Researcher: The target is a helix-turn-helix domain-containing protein from Clostridium.

Target sequence: MSRKSKVSTEIKVQAVEDYLRGIKSLSEISNELNIYKSAISAWVRKYKTFGKEGLLNKGYNISYSAQLKTQ

Starting nanobody: QVQLQESGGGLVQAGGSLRLSCTTSGLTSSINVLSWFRQAPGEEREFVGAIRAKSGRTDYADSVKGRFTISRDNAKNTFYLQMNSLKTEDTAVYYCAARAFVDDDDDDDHFYWGQGTQVTVSS

Predicted structure:
Amino acid sequence: MSRKSKVSTEIKVQAVEDYLRGIKSLSEISNELNIYKSAISAWVRKYKTFGKEGLLNKGYNISYSAQLKTQ
Amino acid sequence: QVQLQESGGGLVQAGGSLRLSCTTSGLTSSINVLSWFRQAPGEEREFVGAIRAKSGRTDYADSVKGRFTISRDNAKNTFYLQMNSLKTEDTAVYYCAARAFVDDDDDDDHFYWGQGTQVTVSS
Repeated sequence: MSRKSKVSTEIKVQAVEDYLRGIKSLSEISNELNIYKSAISAWVRKYKTFGKEGLLNKGYNISYSAQLKTQ
Repeated sequence: QVQLQESGGGLVQAGGSLRLSCTTSGLTSSINVLSWFRQAPGEEREFVGAIRAKSGRTDYADSVKGRFTISRDNAKNTFYLQMNSLKTEDTAVYYCAARAFVDDDDDDDHFYWGQGTQVTVSS
């Protein structure tokens, strides 16, 4: 069987913001959500590049939003 | 390990300004985030703002955006919280905190806290 259901965008955003603000460590978030630290690190990278839209779960095509200035 | 010490708290009238300082020492090169928190009596500690050590990017709680600014002086190992347009609801003990990488527990970060400095805003 596959992994459990996907984490909602809202939960991902809160986790990433807690990490970036120095509120929580990767280990704290990993334990609370039962998600590998590597997945959380990938969320952080996507958030830094694309903002909240980089954390959408489905096959949402990021390219619609790519004209948003990442600079 | 990292040690932190706040200073600059005091009594100020509403509408006034105050600058807090946080001096860091120890393994300061391992710090990846510097943050300010505050706690009023009977309330939970709340996030105020942070500065990312590498990029210098800042972030703030909505309640203080536009009024508070974080800056850093690396030569003095000190970071600051400039508080403008102070309100009575800003009254709290303010803590500086650091998150630093510690290479002894599965590549995880550790948190270090100052002792706190009181800010009182009178009307």

Modeller: All the structures and outcomes here are computed predictions, and none has been tested experimentally.

Researcher: Numbering each chain sequentially, the first candidate is F111W, in the binder's CDR3. How does it fare?

Modeller: Predicted affinity falls sharply. F111 lies against the target's G22–S25 loop, but with tryptophan no reliable complex emerges. The larger ring may not fit there. The starting design stays the parent.

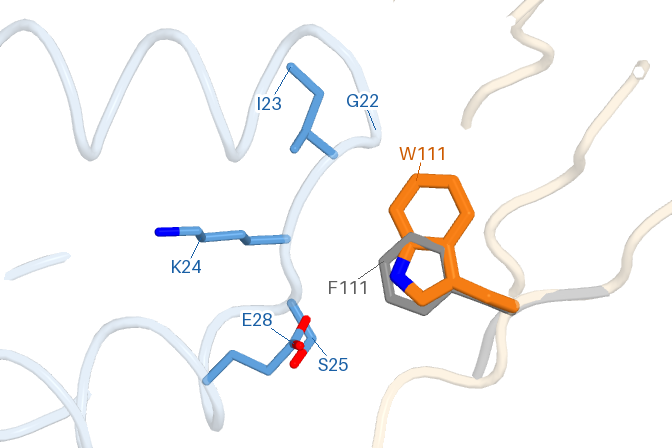
F111W overlaid on the parent's pose near target G22–S25 and E28, with the old side chain gray, the new one orange and target residues blue. In every panel, a dashed line is a polar contact in that particular model; the text goes by what most predictions agree on, which may be fewer bonds.

Researcher: What about R99L, also in CDR3?

Modeller: It brings a large fall in predicted affinity. R99 rests on target Y19 and hydrogen-bonds to the backbone of Y19 and K24. Leucine cannot make those bonds, which may matter in this parent, and the docking becomes uncertain.

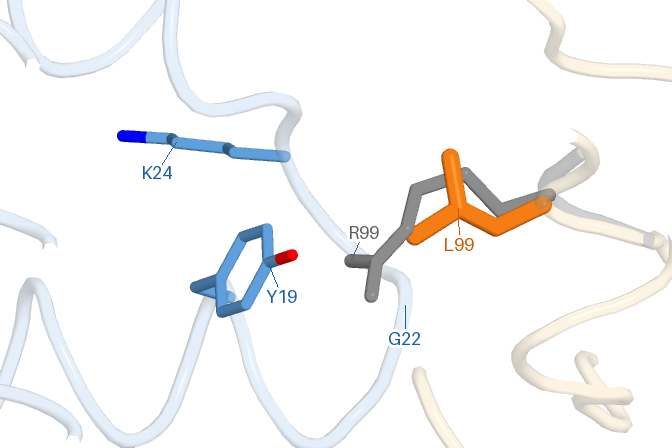
R99L overlaid on the parent's pose, with target Y19, G22 and K24.

Researcher: And D106R/D108Q, further along that loop?

Modeller: Predicted affinity falls. Position 108 trades a hydrogen bond to target S27 for a glancing contact with K37, while 106 goes from grazing K37 to grazing L26. The binder's D109 gains contact with S25. Removing two negative charges near a lysine could be costly, but the changes can't be judged separately.

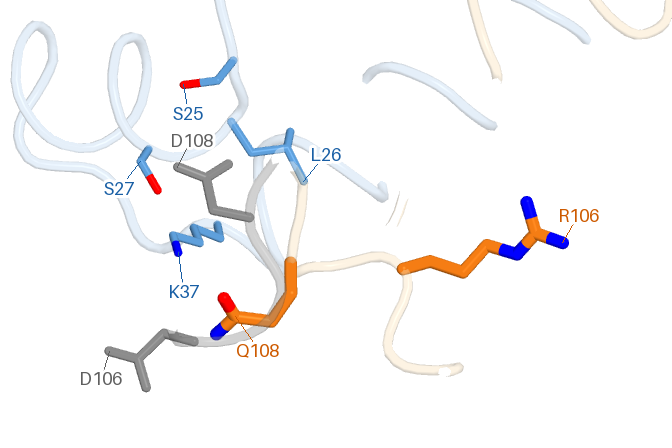
D106R/D108Q beside target S25, L26, S27 and K37.

Researcher: What does R99K do?

Modeller: It raises predicted affinity. Lysine keeps the packing and backbone hydrogen bond with target Y19, gives up the bond to K24 and adds contact with G22. Its slimmer tip may sit more easily against the loop. This candidate becomes the parent.

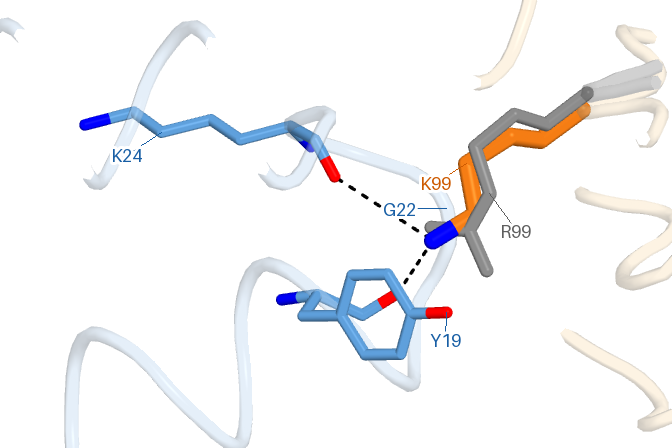
R99K with target Y19, G22 and K24.

Researcher: How about D103P/F111I, both in CDR3?

Modeller: Predicted affinity rises, and both changes carry forward. Position 103 has no lasting contact before or after. F111 touched target I23, K24 and S25, whereas isoleucine touches only K24. Meanwhile the binder's D109 settles against S25 and hydrogen-bonds to the L26 backbone. Proline may stiffen CDR3, or isoleucine may make room, but neither can be credited alone.

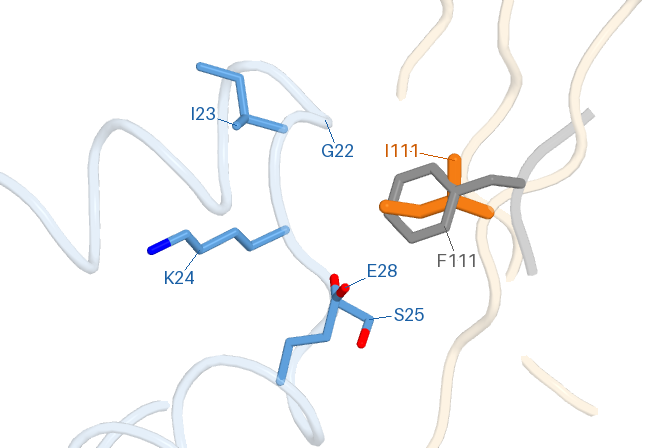
F111I beside target G22–S25 and E28.

Researcher: Next is D59Q/K99Y, spanning CDR2 and CDR3.

Modeller: Predicted affinity drops steeply, with no dependable binding arrangement. Glutamine cannot reproduce D59's salt bridge to target R21, and tyrosine puts a bulky ring where K99 met Y19 and G22. Either could be responsible.

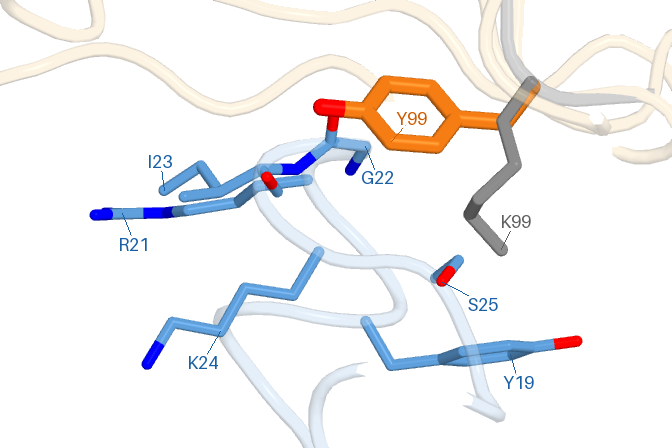
K99Y overlaid on the parent's pose, with target Y19 and R21–S25.

Researcher: What if the only change is D59G?

Modeller: There is a large fall in predicted affinity. Glycine removes the side chain that both leans on target R21 and pairs with its charge, and the complex is no longer well defined. That suggests this pairing anchors the binder.

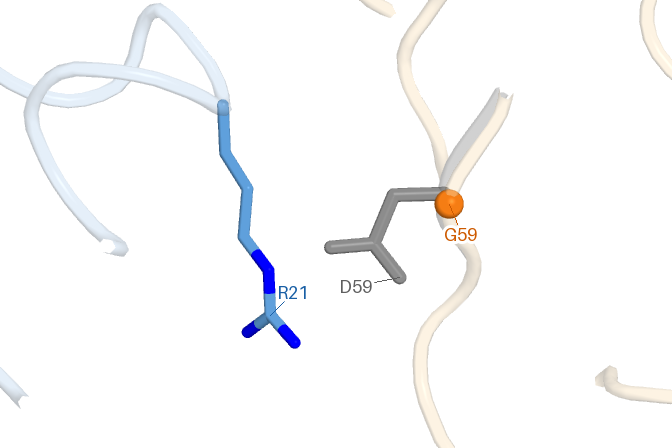
D59G with target R21.

Researcher: Over in CDR1, what happens with V33Y?

Modeller: Predicted affinity falls a long way. V33 nestles against target L20, R21 and G22, where a helix ends and the loop begins. Tyrosine probably needs more space than that corner offers, and no convincing placement is found.

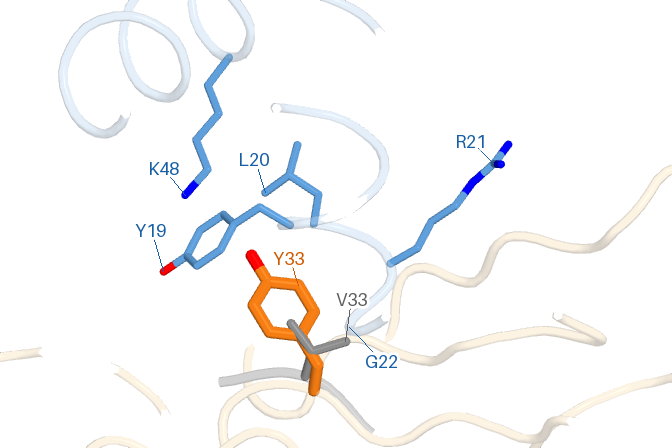
V33Y with target Y19–G22 and K48.

Researcher: Back in CDR3, how does D109V do?

Modeller: Predicted affinity is much lower. Valine cannot form D109's hydrogen bond to the target's L26 backbone, and the S25 contact goes too. The binder docks differently, leaving V109 just brushing target K6, I35 and A39.

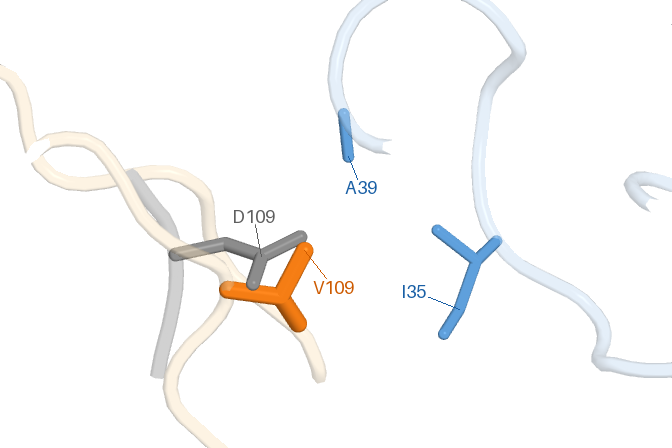
D109V, with the parent overlaid on the new pose, near target I35 and A39.

Researcher: And V33A?

Modeller: That lowers predicted affinity greatly. Alanine loses target R21 and only skims L20 and G22. With tyrosine apparently too large and alanine too small, this site seems to require a close match in size.

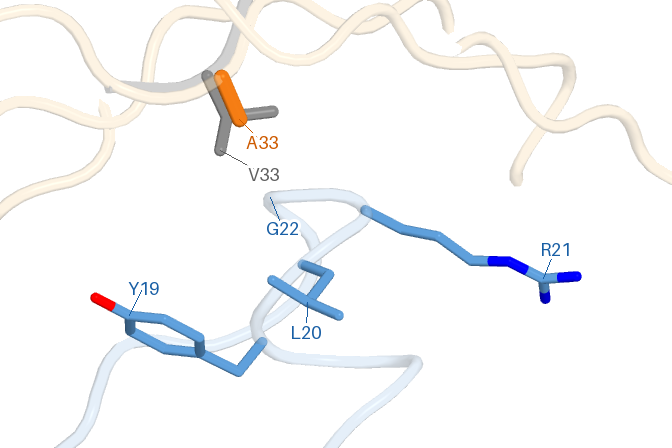
V33A with target Y19–G22.

Researcher: What comes of D109L?

Modeller: A steep fall in predicted affinity, and no trustworthy complex. Leucine is roughly aspartate's shape but has no side-chain oxygen to offer the target's L26 backbone. Filling the space beside S25 appears not to be enough.

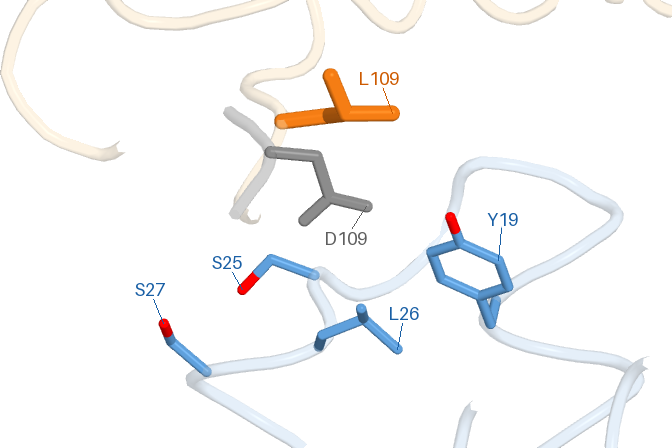
D109L with target Y19 and S25–S27.

Researcher: Take S35R/D107Y, in CDR1 and CDR3.

Modeller: Predicted affinity falls heavily. S35 hydrogen-bonds to the backbone of target R21, while D107 only grazes L26, K37 and S41. After the changes, the binder's position is unresolved. An arginine beside R21 could crowd and repel it, though the tyrosine may contribute too.

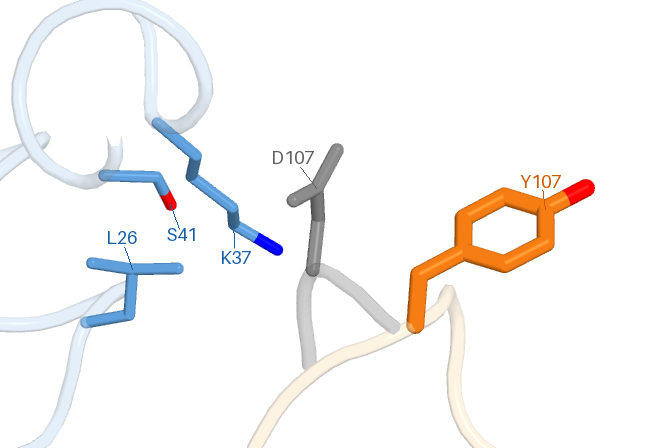
D107Y overlaid on the parent's pose, with target L26, K37 and S41.

Researcher: How does D109S compare with the parent?

Modeller: Its predicted affinity is far lower. Serine hardly reaches target S25, and the bond to L26 is gone. Being polar doesn't suffice, so aspartate's reach or charge probably matters. L26 begins a helix, where exposed backbone NH groups typically suit a carboxylate.

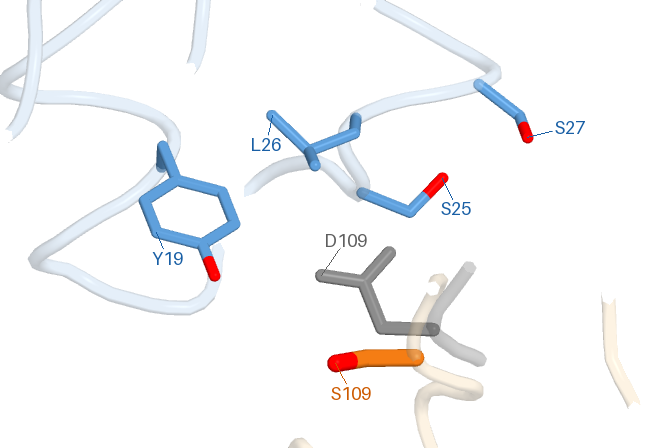
D109S with target Y19 and S25–S27.

Researcher: What about D59S/I111V?

Modeller: Predicted affinity drops sharply, and the docking is unreliable. Serine gives up the salt bridge to target R21, and valine shortens the side chain resting on K24. Since replacing D59 alone was so costly, I suspect the serine, but valine's own effect is unknown.

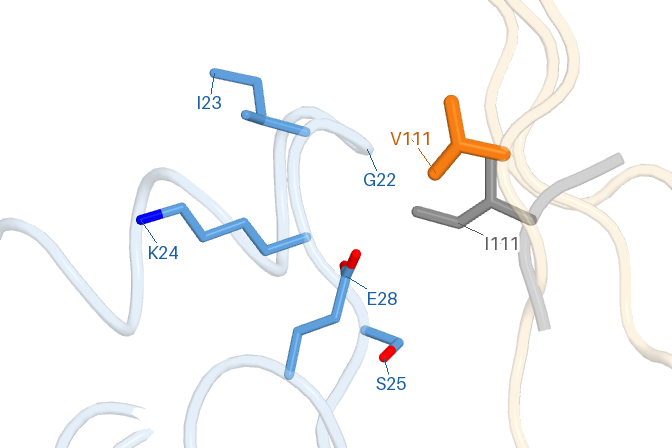
I111V beside target G22–S25 and E28.

Researcher: And K99L?

Modeller: Predicted affinity rises, making this the new parent. Leucine loses lysine's hydrogen bond to the target's Y19 backbone but keeps contact with Y19 and G22 and adds S25. Elsewhere, the binder's N32 now hydrogen-bonds to Y19, and D109 to both the backbone and side chain of S27.

The same leucine did badly in the starting design, which differs from this candidate only by D103P/F111I. That pair presumably lets CDR3 sit so that nonpolar packing at 99 pays off.

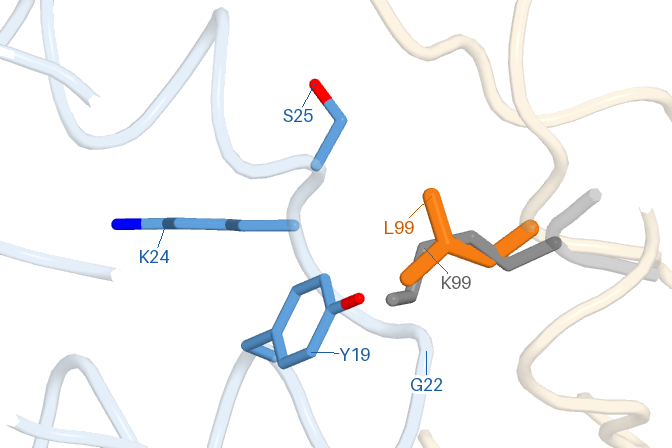
K99L with target Y19, G22, K24 and S25.

Researcher: On that parent, what does V33M give?

Modeller: A large loss of predicted affinity. Valine's fit against target L20, R21 and G22 gives way to an uncertain complex. Methionine is hydrophobic and flexible, but seemingly too long for this corner.

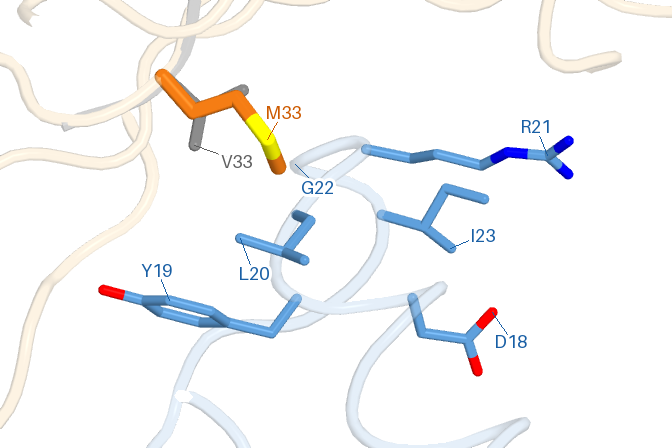
V33M overlaid on the parent's pose, with target D18–I23.

Researcher: How about D109Y/I111T?

Modeller: Predicted affinity falls markedly, with no credible docking. D109 had been touching target S25 and L26 and hydrogen-bonding to L26 and S27, a network tyrosine is unlikely to reproduce. Threonine also makes the contact with K24 more polar. The single changes at 109 point to the tyrosine, without clearing the threonine.

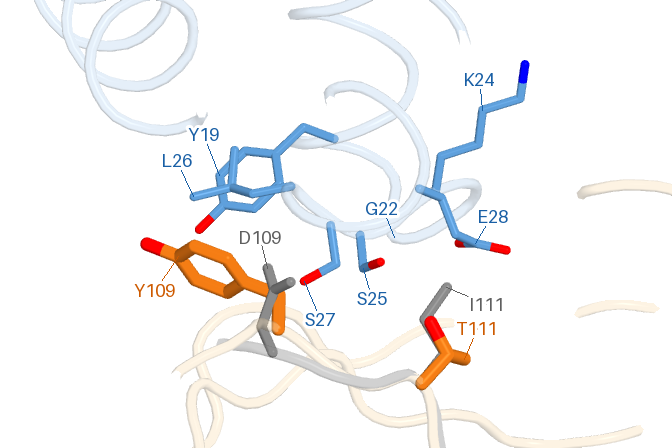
D109Y/I111T overlaid on the parent's pose, with target Y19, G22 and K24–E28.

Researcher: What is the result for L99V/D108F?

Modeller: Predicted affinity goes down substantially. The shorter valine keeps target G22 and S25 but loses Y19. Phenylalanine merely rests on S27, where D108 had a hydrogen bond, and the salt bridge to K37 disappears. The binder's V33 also loses R21 and G22, although D109 gains a backbone hydrogen bond to S27. The cost can't be assigned to one change.

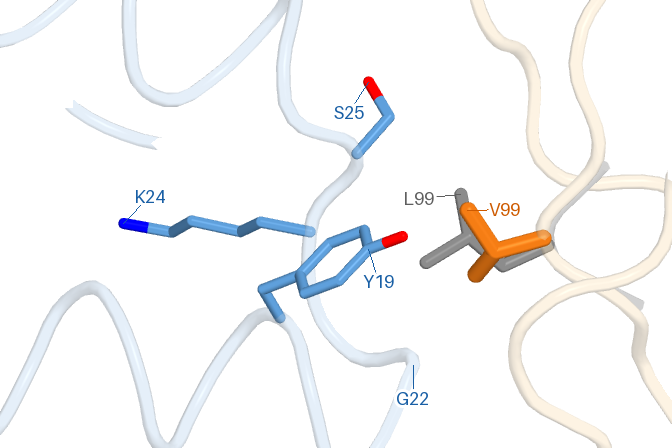
L99V with target Y19, G22, K24 and S25.

Researcher: And I111D?

Modeller: Predicted affinity falls steeply, and no clear binding mode remains. Isoleucine lies against target K24. Aspartate might seem a natural partner for lysine, but the useful contact is probably nonpolar, and another acid near target E28 may be unwelcome.

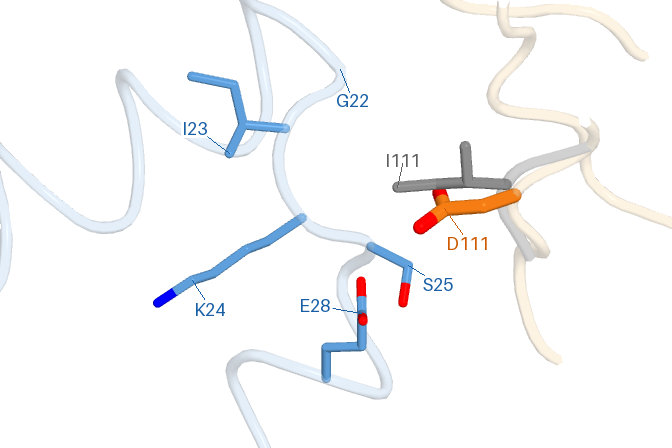
I111D overlaid on the parent's pose, with target G22–S25 and E28.

Researcher: Which design is best overall?

Modeller: The one carrying R99L/D103P/F111I relative to the start, with position 99 reached by way of lysine. Its predicted affinity is far higher than the starting design's, and its interface is modelled with confidence.

Final sequence: QVQLQESGGGLVQAGGSLRLSCTTSGLTSSINVLSWFRQAPGEEREFVGAIRAKSGRTDYADSVKGRFTISRDNAKNTFYLQMNSLKTEDTAVYYCAALAFVPDDDDDDHIYWGQGTQVTVSS

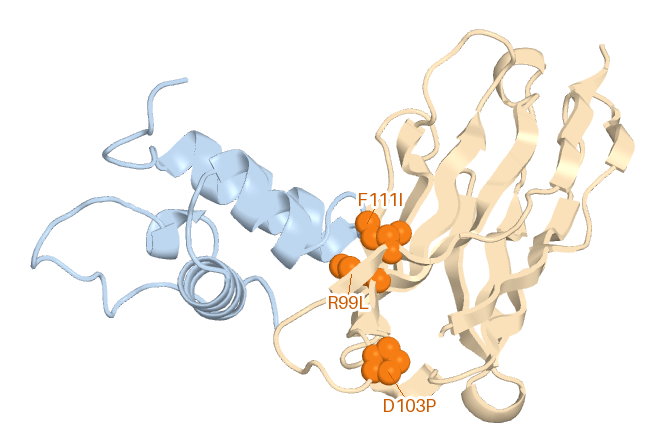
The final complex, with the target pale blue, the binder pale orange and side chains that differ from the start as orange spheres.

Researcher: So what does this target want from a binder?

Modeller: The predictions favor a close fit around target Y19–S27, held by well-placed acids. Binder D59 pairs with R21, D109 hydrogen-bonds to L26 and S27, and D108 links S27 and K37, though D108 was only changed alongside other residues.

Between these, moderately sized nonpolar side chains are favored: valine at 33 against L20–G22, isoleucine at 111 against K24, and leucine at 99 against Y19, G22 and S25, provided D103P/F111I is present. Binder N32 and S35 add hydrogen bonds to Y19 and the R21 backbone, while framework F37 and F47 cover I23, although N32 and those two rings were never varied.

The predictions argue against replacing the aspartates at 59 or 109, enlarging or shrinking valine 33, and putting tryptophan or an acid at 111.